# Fitting a nanobody around a tryptophan on acylphosphatase

A tryptophan sits on a beta strand of acylphosphatase, offering a broad aromatic surface in a site that also holds a histidine, arginines and acidic side chains. Here a 120-residue nanobody is mutated against that site, each step starting from the best version so far, the working design. All structures and outcomes are predictions, untested by experiment.

Target sequence: MTSKHIVVSGRVQGVNFRSAAQDAATDLGIAGWVRNRDDGSVEMLVEGDDDAVERMVGWARQGPSAAEVTDVDVTDTEPQGLSSFEQA

Starting nanobody: QLQLVESGGGLVQPGGSLRLSCEASGFISDDDLMAWYRQAPGKQRELVAFIIGGGLTMYADSVKGRFTISRDNAKNTVYLQMNSLRPEDTAIYYCAKIDTGGRGSYKVYWGKGTPVTVSS

This is the structural model for those sequences.
Amino acid sequence: MTSKHIVVSGRVQGVNFRSAAQDAATDLGIAGWVRNRDDGSVEMLVEGDDDAVERMVGWARQGPSAAEVTDVDVTDTEPQGLSSFEQA
Amino acid sequence: QLQLVESGGGLVQPGGSLRLSCEASGFISDDDLMAWYRQAPGKQRELVAFIIGGGLTMYADSVKGRFTISRDNAKNTVYLQMNSLRPEDTAIYYCAKIDTGGRGSYKVYWGKGTPVTVSS
């Protein structure tokens, strides 16, 4: 069980990033949340199996086809015990 | 500097209710992530509830349907309504602000805690 906080920068808002992240998280069995920040970034908390979380981080580096990801900042966090993935 | 002060804890019988309050000394915006955690003696601190900007709430499975987190930004206050309390809910309850601070930052500001005892 691994939990990570992810901040994705670039042209990442207005490109269905949150919906795509929810789809990817659901496919991988990832719990957590995703939201847009006022600074233009997309912020996520993701937790699940170690391999699933690594795949989710890899997905976030690309994002959906319309996105232009320029940076991904990943920080380890304590698992929260969440059971679903939600858009905020 | 941010300070979080919890209140409303106490001794209650099983099946009872308590409402915890957490008053922040600084401004709480809709973008701030606020949470309640709890720690029973000899156990690790565990999440009870999150409230995320835009009004999304998330709960630990053990409290779903019984506890409700809410916030009143005008009062810089976060609440935890605890209904149908059980002995297993006995713990010190901590309010937390989770400041993601932007890149490479993840910091939790903790309150002092308020004890809750549920005893038959």
């Amino acid at each position: 069980m691994t939990s990570k906080h992810i901040v994705v920068s670039g042209r990442v808002q207005g490109v269905n990033f949150r919906s795509a992240a929810q789809d990817a998280a659901t496919d991988l069995g990832i719990a957590g949340w995703v939201r847009n920040r006022d600074d233009g970034s997309v912020e996520m908390l993701v937790e699940g199996d170690d391999d699933a979380v690594e795949r989710m981080v890899g997905w976030a580096r690309q994002g959906p086809s319309a996105a232009e990801v320029t940076d991904v900042d990943v920080t380890d966090t304590e698992p929260q015990g969440l059971s679903s993935f939600e858009q905020a | 500097q941010l300070q979080l002060v919890e209140s409303g804890g106490g001794l209650v019988q099983p099946g009872g209710s308590l409402r915890l309050s957490c008053e922040a000394s600084g401004f709480i915006s809709d973008d701030d992530l606020m949470a309640w955690y709890r720690q029973a003696p000899g156990k690790q601190r565990e999440l009870v509830a999150f409230i995320i900007g835009g009004g999304l709430t998330m709960y630990a499975d053990s409290v779903k349907g019984r506890f409700t987190i809410s916030r009143d930004n005008a009062k810089n206050t976060v609440y935890l309504q605890m209904n149908s309390l059980r002995p297993e809910d006995t713990a010190i309850y901590y309010c937390a602000k989770i400041d993601t601070g932007g890149r490479g930052s993840y910091k939790v500001y903790w309150g002092k805690g308020t004890p809750v005892t549920v005893s038959s």

Numbering runs sequentially along each chain, without an antibody scheme.

## Against the target's Trp33

The first step changes the nanobody's methionine 58 to arginine, in CDR2, and the modelled interaction gets much weaker. Met58 rests against the target's Trp33, Leu82 and Glu86, whereas the mutant cannot be placed reliably. A charge probably suits this largely greasy patch poorly, despite the nearby glutamate.

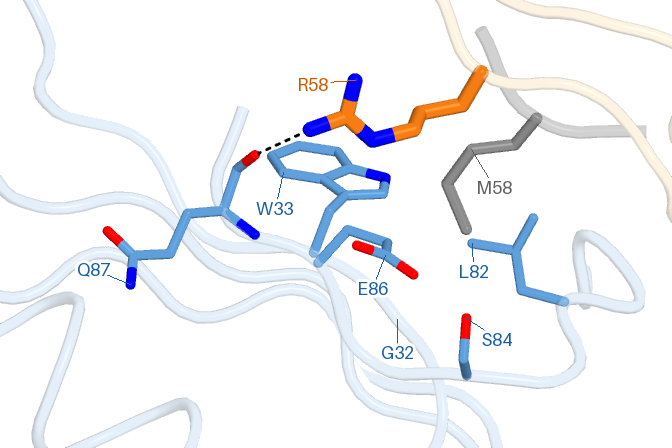
Methionine 58 to arginine near the target's Trp33, Leu82 and Glu86, with the old side chain gray, the new one orange and target residues blue. In every panel, a dashed line is a polar contact in that particular model; a bond that most other predictions lack is treated as absent in the text.

Changing leucine 33 to valine, in CDR1, leaves the score about level, and leucine stays. The shorter side chain still meets the target's Trp33 but no longer its Arg35, suggesting that the extra reach matters little.

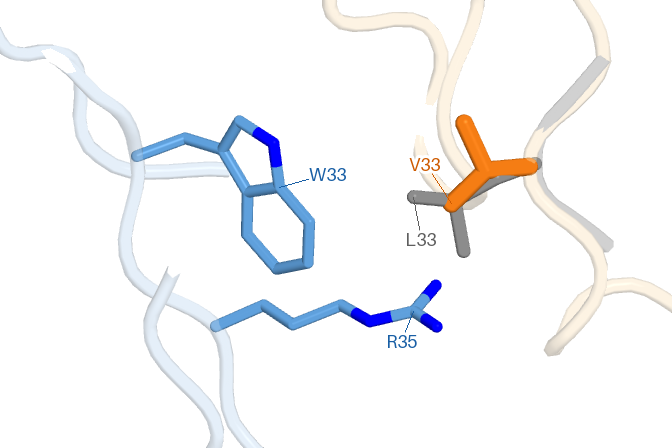
Leucine 33 to valine beside the target's Trp33 and Arg35.

## Where the loops meet the sheet

Aspartate 31 to glutamate in CDR1, with tyrosine 106 to tryptophan in CDR3, scores far above the start and becomes the working design. Glu31 keeps a backbone hydrogen bond to the target's Arg35, adding a salt bridge to Arg37 and a hydrogen bond to Asp38's backbone. Trp106 retains the target's His5 and Thr77 while also covering Trp33 and Leu45, and the nanobody's Ser105 gains a backbone bond to His5. Longer reach plausibly helps at both positions, though their contributions cannot be separated.

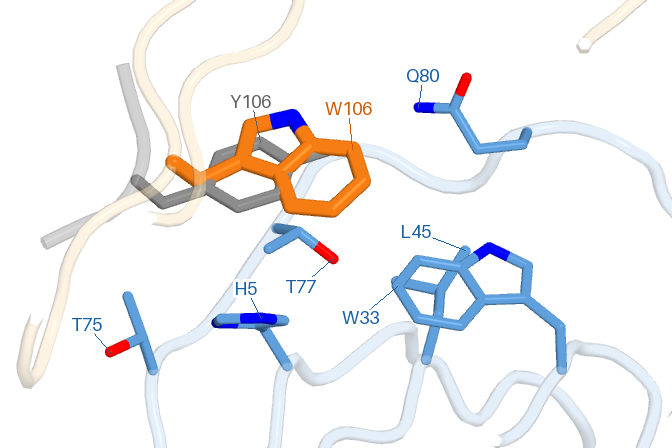
Tyrosine 106 to tryptophan among the target's His5, Trp33, Leu45 and Thr77.

Next come glutamate 31 to aspartate, isoleucine 52 to glutamine and serine 105 to isoleucine, and the modelled interaction weakens sharply. No dependable complex emerges. Aspartate was tolerated at the start, so the other mutations probably contribute, perhaps by putting a polar group where Ile52 meets the target's Trp33, Arg35 and Ala88.

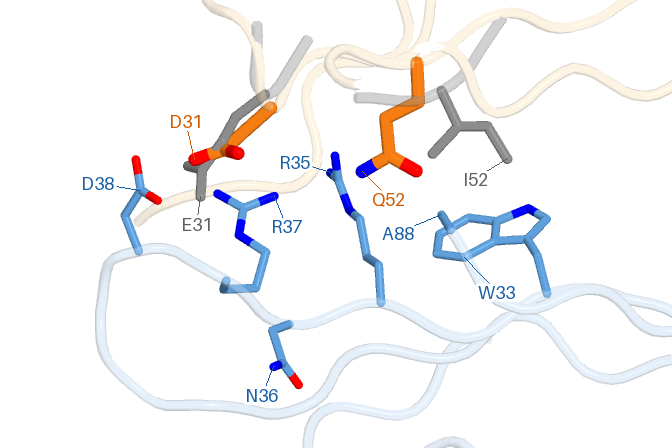
Glutamate 31 to aspartate and isoleucine 52 to glutamine, laid onto the earlier design's pose near the target's Trp33, Arg35 and Arg37.

Leucine 56 to asparagine, methionine 58 to asparagine and serine 105 to histidine together score far below the working design. The nanobody's placement becomes uncertain. Leu56 lay against the target's Glu86 and Ala88, and small amides may be poor substitutes for both its hydrophobic surface and that of Met58.

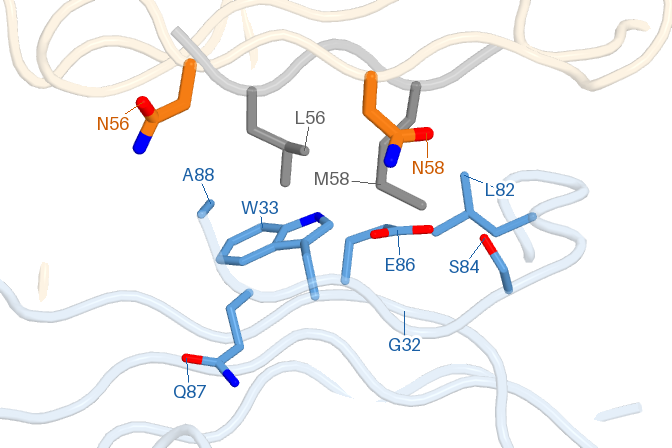
Leucine 56 and methionine 58 to asparagine near the target's Trp33, Leu82, Glu86 and Ala88.

With isoleucine 52 to threonine and glycine 104 to arginine, the modelled interaction gets much weaker. Thr52 gives up the target's Trp33 and Arg35 and only grazes Ala88. Arg104 leans on the target's Asp73 without glycine's backbone hydrogen bond, while the nanobody's Glu31 and Thr100 lose their bonds to the target's Arg37.

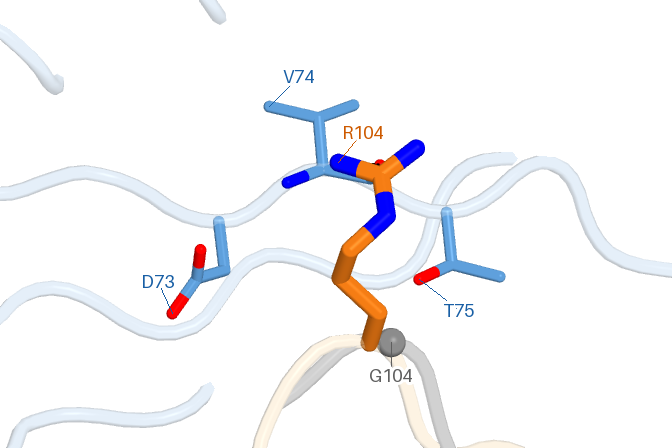
Glycine 104 to arginine beside the target's Asp73, Val74 and Thr75.

The next step combines leucine 33 to tyrosine, glycine 53 to arginine and serine 105 to glycine, scoring far below the working design. Tyr33 adds hydrogen bonds to the target's Arg35 and Glu43, Arg53 makes little contact, and Gly105 preserves serine's backbone bond. However, Glu31 loses its salt bridge and hydrogen bonds, which may outweigh the gains.

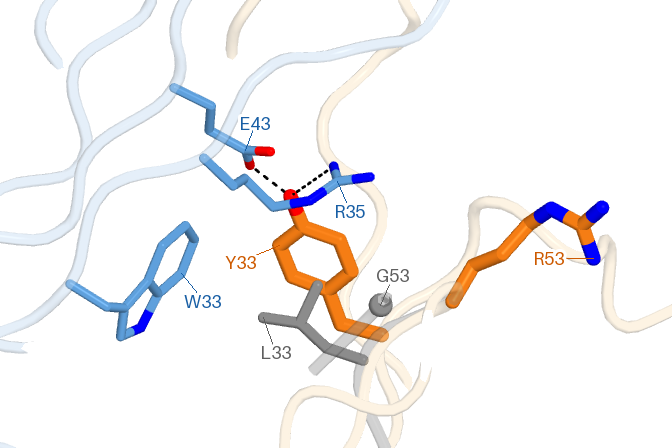
Leucine 33 to tyrosine and glycine 53 to arginine near the target's Trp33, Arg35 and Glu43.

## Around the target's arginines

Threonine 100 to histidine, arginine 103 to alanine and glycine 104 to glutamine, all in CDR3, make the modelled interaction weaker. Thr100 hydrogen-bonded to the target's Arg35, Arg37 and Glu43, but histidine manages only a backbone bond to Arg37. Ala103 forfeits salt bridges to the target's Asp71 and Asp73, and Gln104 moves its backbone bond to the target's Thr75. Glu31's salt bridge also disappears, so a thinner polar network is a likely cause.

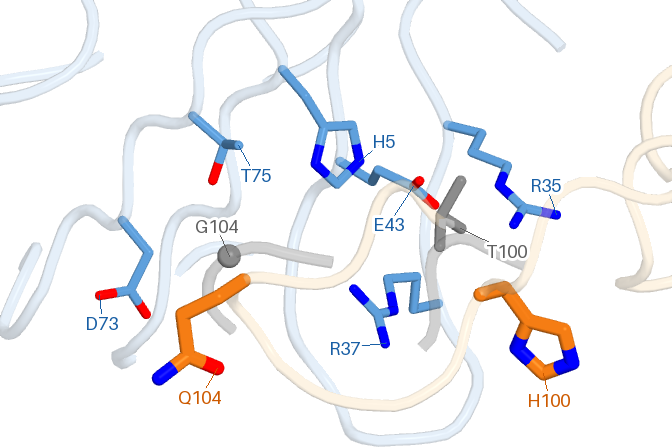
Threonine 100 to histidine and glycine 104 to glutamine near the target's Arg37, Glu43, Asp73 and Thr75.

Pairing phenylalanine 50 to histidine with threonine 100 to tyrosine scores far below the working design. The prediction settles on no clear arrangement. Phe50 touched the target's Gln80 and Leu82, and tyrosine may be too bulky for threonine's polar niche, but either mutation could be responsible.

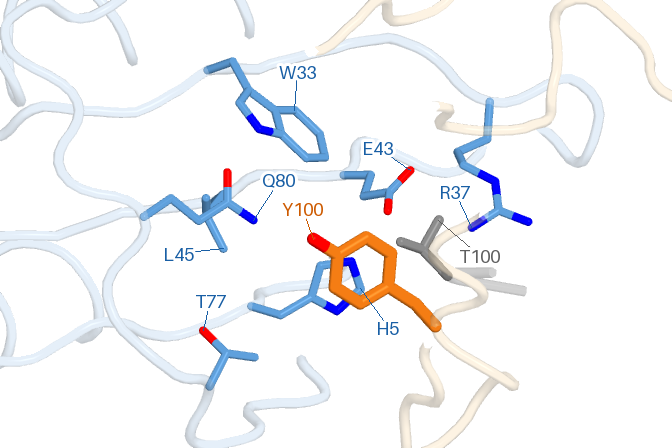
Threonine 100 to tyrosine among the target's His5, Trp33, Arg37 and Glu43.

After glutamate 31 to tyrosine and methionine 58 to serine, the modelled interaction is much weaker. There is no trustworthy structure to inspect, but tyrosine lacks the charge to pair with the target's Arg37, and serine is probably too small to replace methionine's packing.

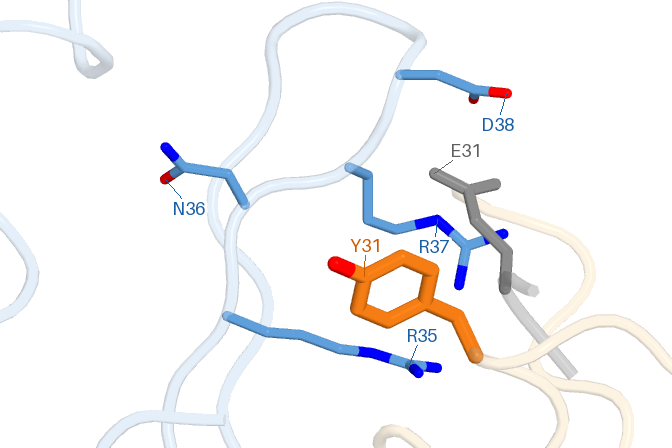
Glutamate 31 to tyrosine beside the target's Arg35, Arg37 and Asp38.

## The aromatic patch and its charged borders

Glycine 53 to tryptophan plus tryptophan 106 to histidine scores far below the working design, with no reliable placement. Histidine probably covers less of the target's Trp33 and Leu45, while a large ring at nanobody position 53 may crowd a spot where glycine only brushed the target.

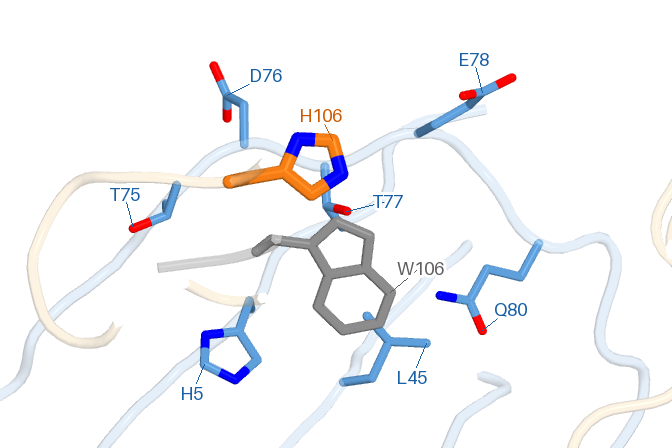
Tryptophan 106 to histidine near the target's His5, Leu45 and Thr77.

Glutamate 31 to arginine, glycine 101 to glutamate and glycine 104 to tryptophan weaken the modelled interaction greatly, leaving the geometry unresolved. Arg31 would face a like charge in the target's Arg37, and replacing the glycines may also restrict CDR3.

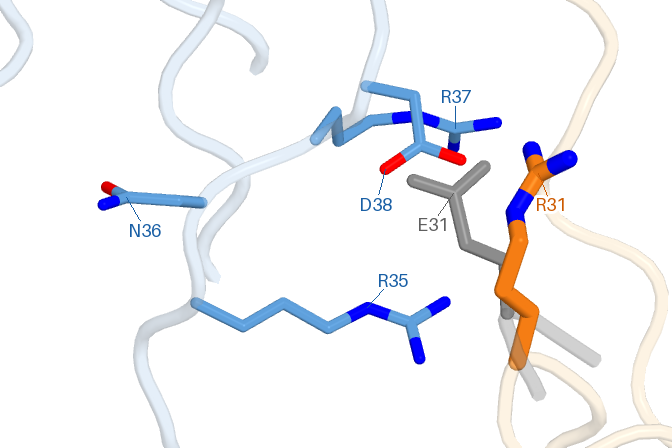
Glutamate 31 to arginine beside the target's Arg35, Arg37 and Asp38.

On its own, leucine 33 to glutamate scores far below the working design. No convincing complex forms in the prediction. Leucine lay against the target's Trp33, where a carboxylate would probably pay heavily for shedding its water.

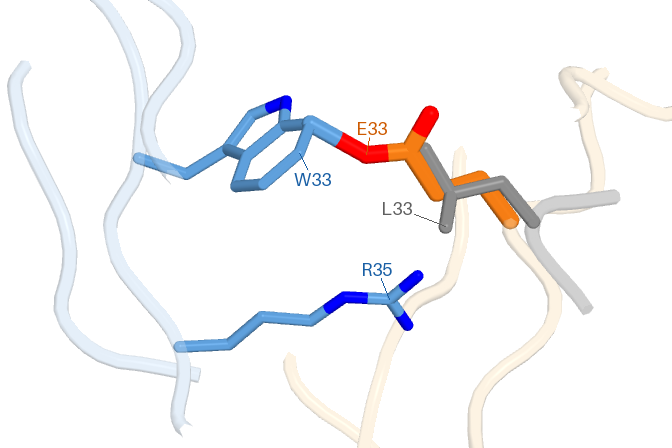
Leucine 33 to glutamate beside the target's Trp33 and Arg35.

Combining leucine 33 to tyrosine, glycine 101 to glutamate and glycine 104 to arginine gives a weaker modelled interaction. Tyr33 hydrogen-bonds to the target's Trp33 and Arg104 forms a salt bridge with its Asp73, but Glu101 finds no lasting partner. Those gains apparently fail to offset losing Glu31's salt bridge and the bond from framework Lys64 to the target's Ser83.

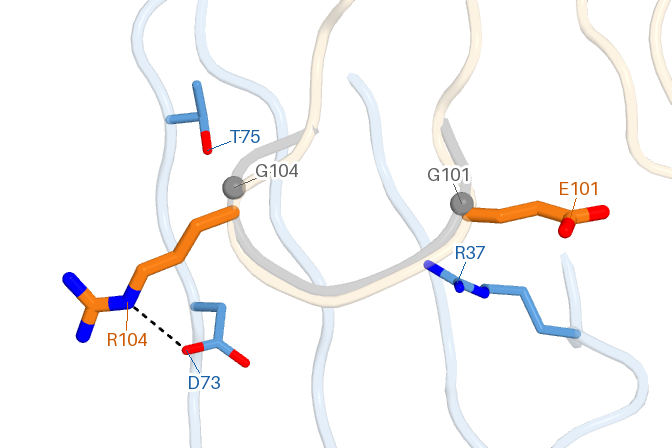
Glycine 104 to arginine and glycine 101 to glutamate near the target's Arg37, Asp73 and Thr75.

Tryptophan 106 to glutamine, alone, scores far below the working design. The nanobody no longer docks reliably, suggesting that a flexible amide cannot replace a ring spanning the target's His5, Trp33, Leu45 and Thr77.

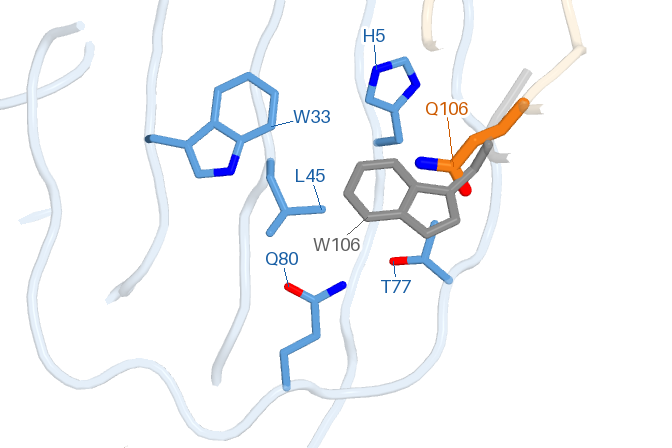
Tryptophan 106 to glutamine among the target's His5, Trp33, Leu45 and Thr77.

## Beside the target's Asp73 and Gln80

With leucine 33 to isoleucine, glycine 104 to aspartate and serine 105 to arginine, the modelled interaction gets stronger, and all three enter the working design. Ile33 stays against the target's Trp33, while Asp104 loses glycine's backbone bond and hardly meets the target. Arg105 keeps the backbone bond to the target's His5, lies along His5 and Val7, and forms a salt bridge with Asp73. It looks the likeliest contributor, although no variant isolates it.

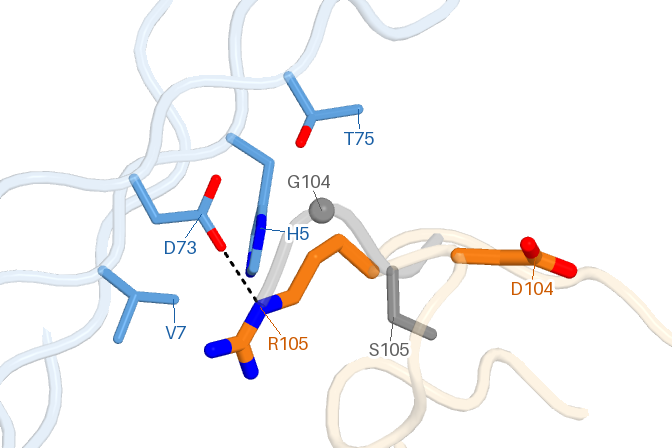
Serine 105 to arginine and glycine 104 to aspartate near the target's His5, Val7, Asp73 and Thr75.

Phenylalanine 50 to alanine, in CDR2, scores above this new working design and is kept. The ring's contact with the target's Gln80 vanishes, and Ile52 trades packing against the target's Arg35 for a backbone hydrogen bond to it. Removing bulk may let the loop settle differently, but the contacts do not fully explain the gain.

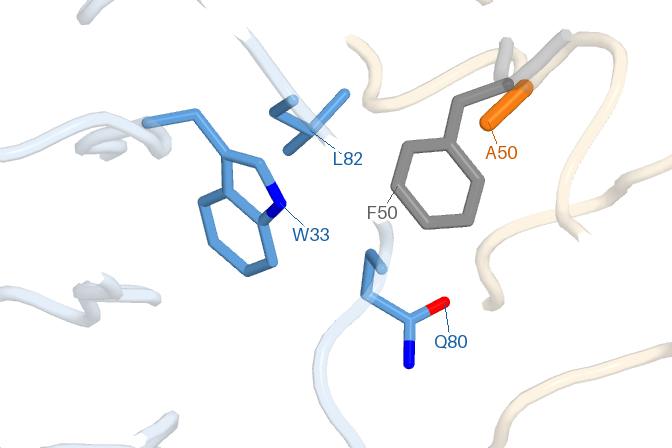
Phenylalanine 50 to alanine near the target's Trp33, Gln80 and Leu82.

## The whole interface

The best design carries Glu31, Ile33, Ala50, Asp104, Arg105 and Trp106. It scores far above the start, with a confidently predicted interface.

Final nanobody: QLQLVESGGGLVQPGGSLRLSCEASGFISDEDIMAWYRQAPGKQRELVAAIIGGGLTMYADSVKGRFTISRDNAKNTVYLQMNSLRPEDTAIYYCAKIDTGGRDRWKVYWGKGTPVTVSS

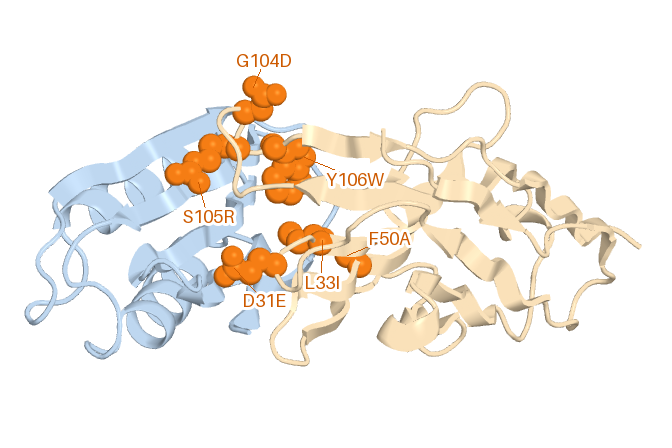
The final complex, with the target pale blue, the nanobody pale orange and side chains that differ from the start as orange spheres.

The predictions favor hydrophobic cover for the target's Trp33: tryptophan at nanobody position 106, methionine at 58, isoleucine at 52 and an aliphatic residue at 33. At position 50, small alanine is preferred to phenylalanine.

Around that center, they favor matched polar partners. Glu31 pairs with the target's Arg37, compact Thr100 bonds to its Arg35, Arg37 and Glu43, and Arg105 reaches its Asp73. Framework residues Tyr37, Leu47 and Asp61, never varied here, meet the target's loop from Gln80 to Ser83.

The clearest things to avoid in the nanobody are arginine at 58, glutamate at 33 and glutamine at 106, each enough alone to disrupt the predicted complex. Combined mutations also argue, less directly, against rings at position 100 and against gaining new contacts at the expense of Glu31's salt bridge.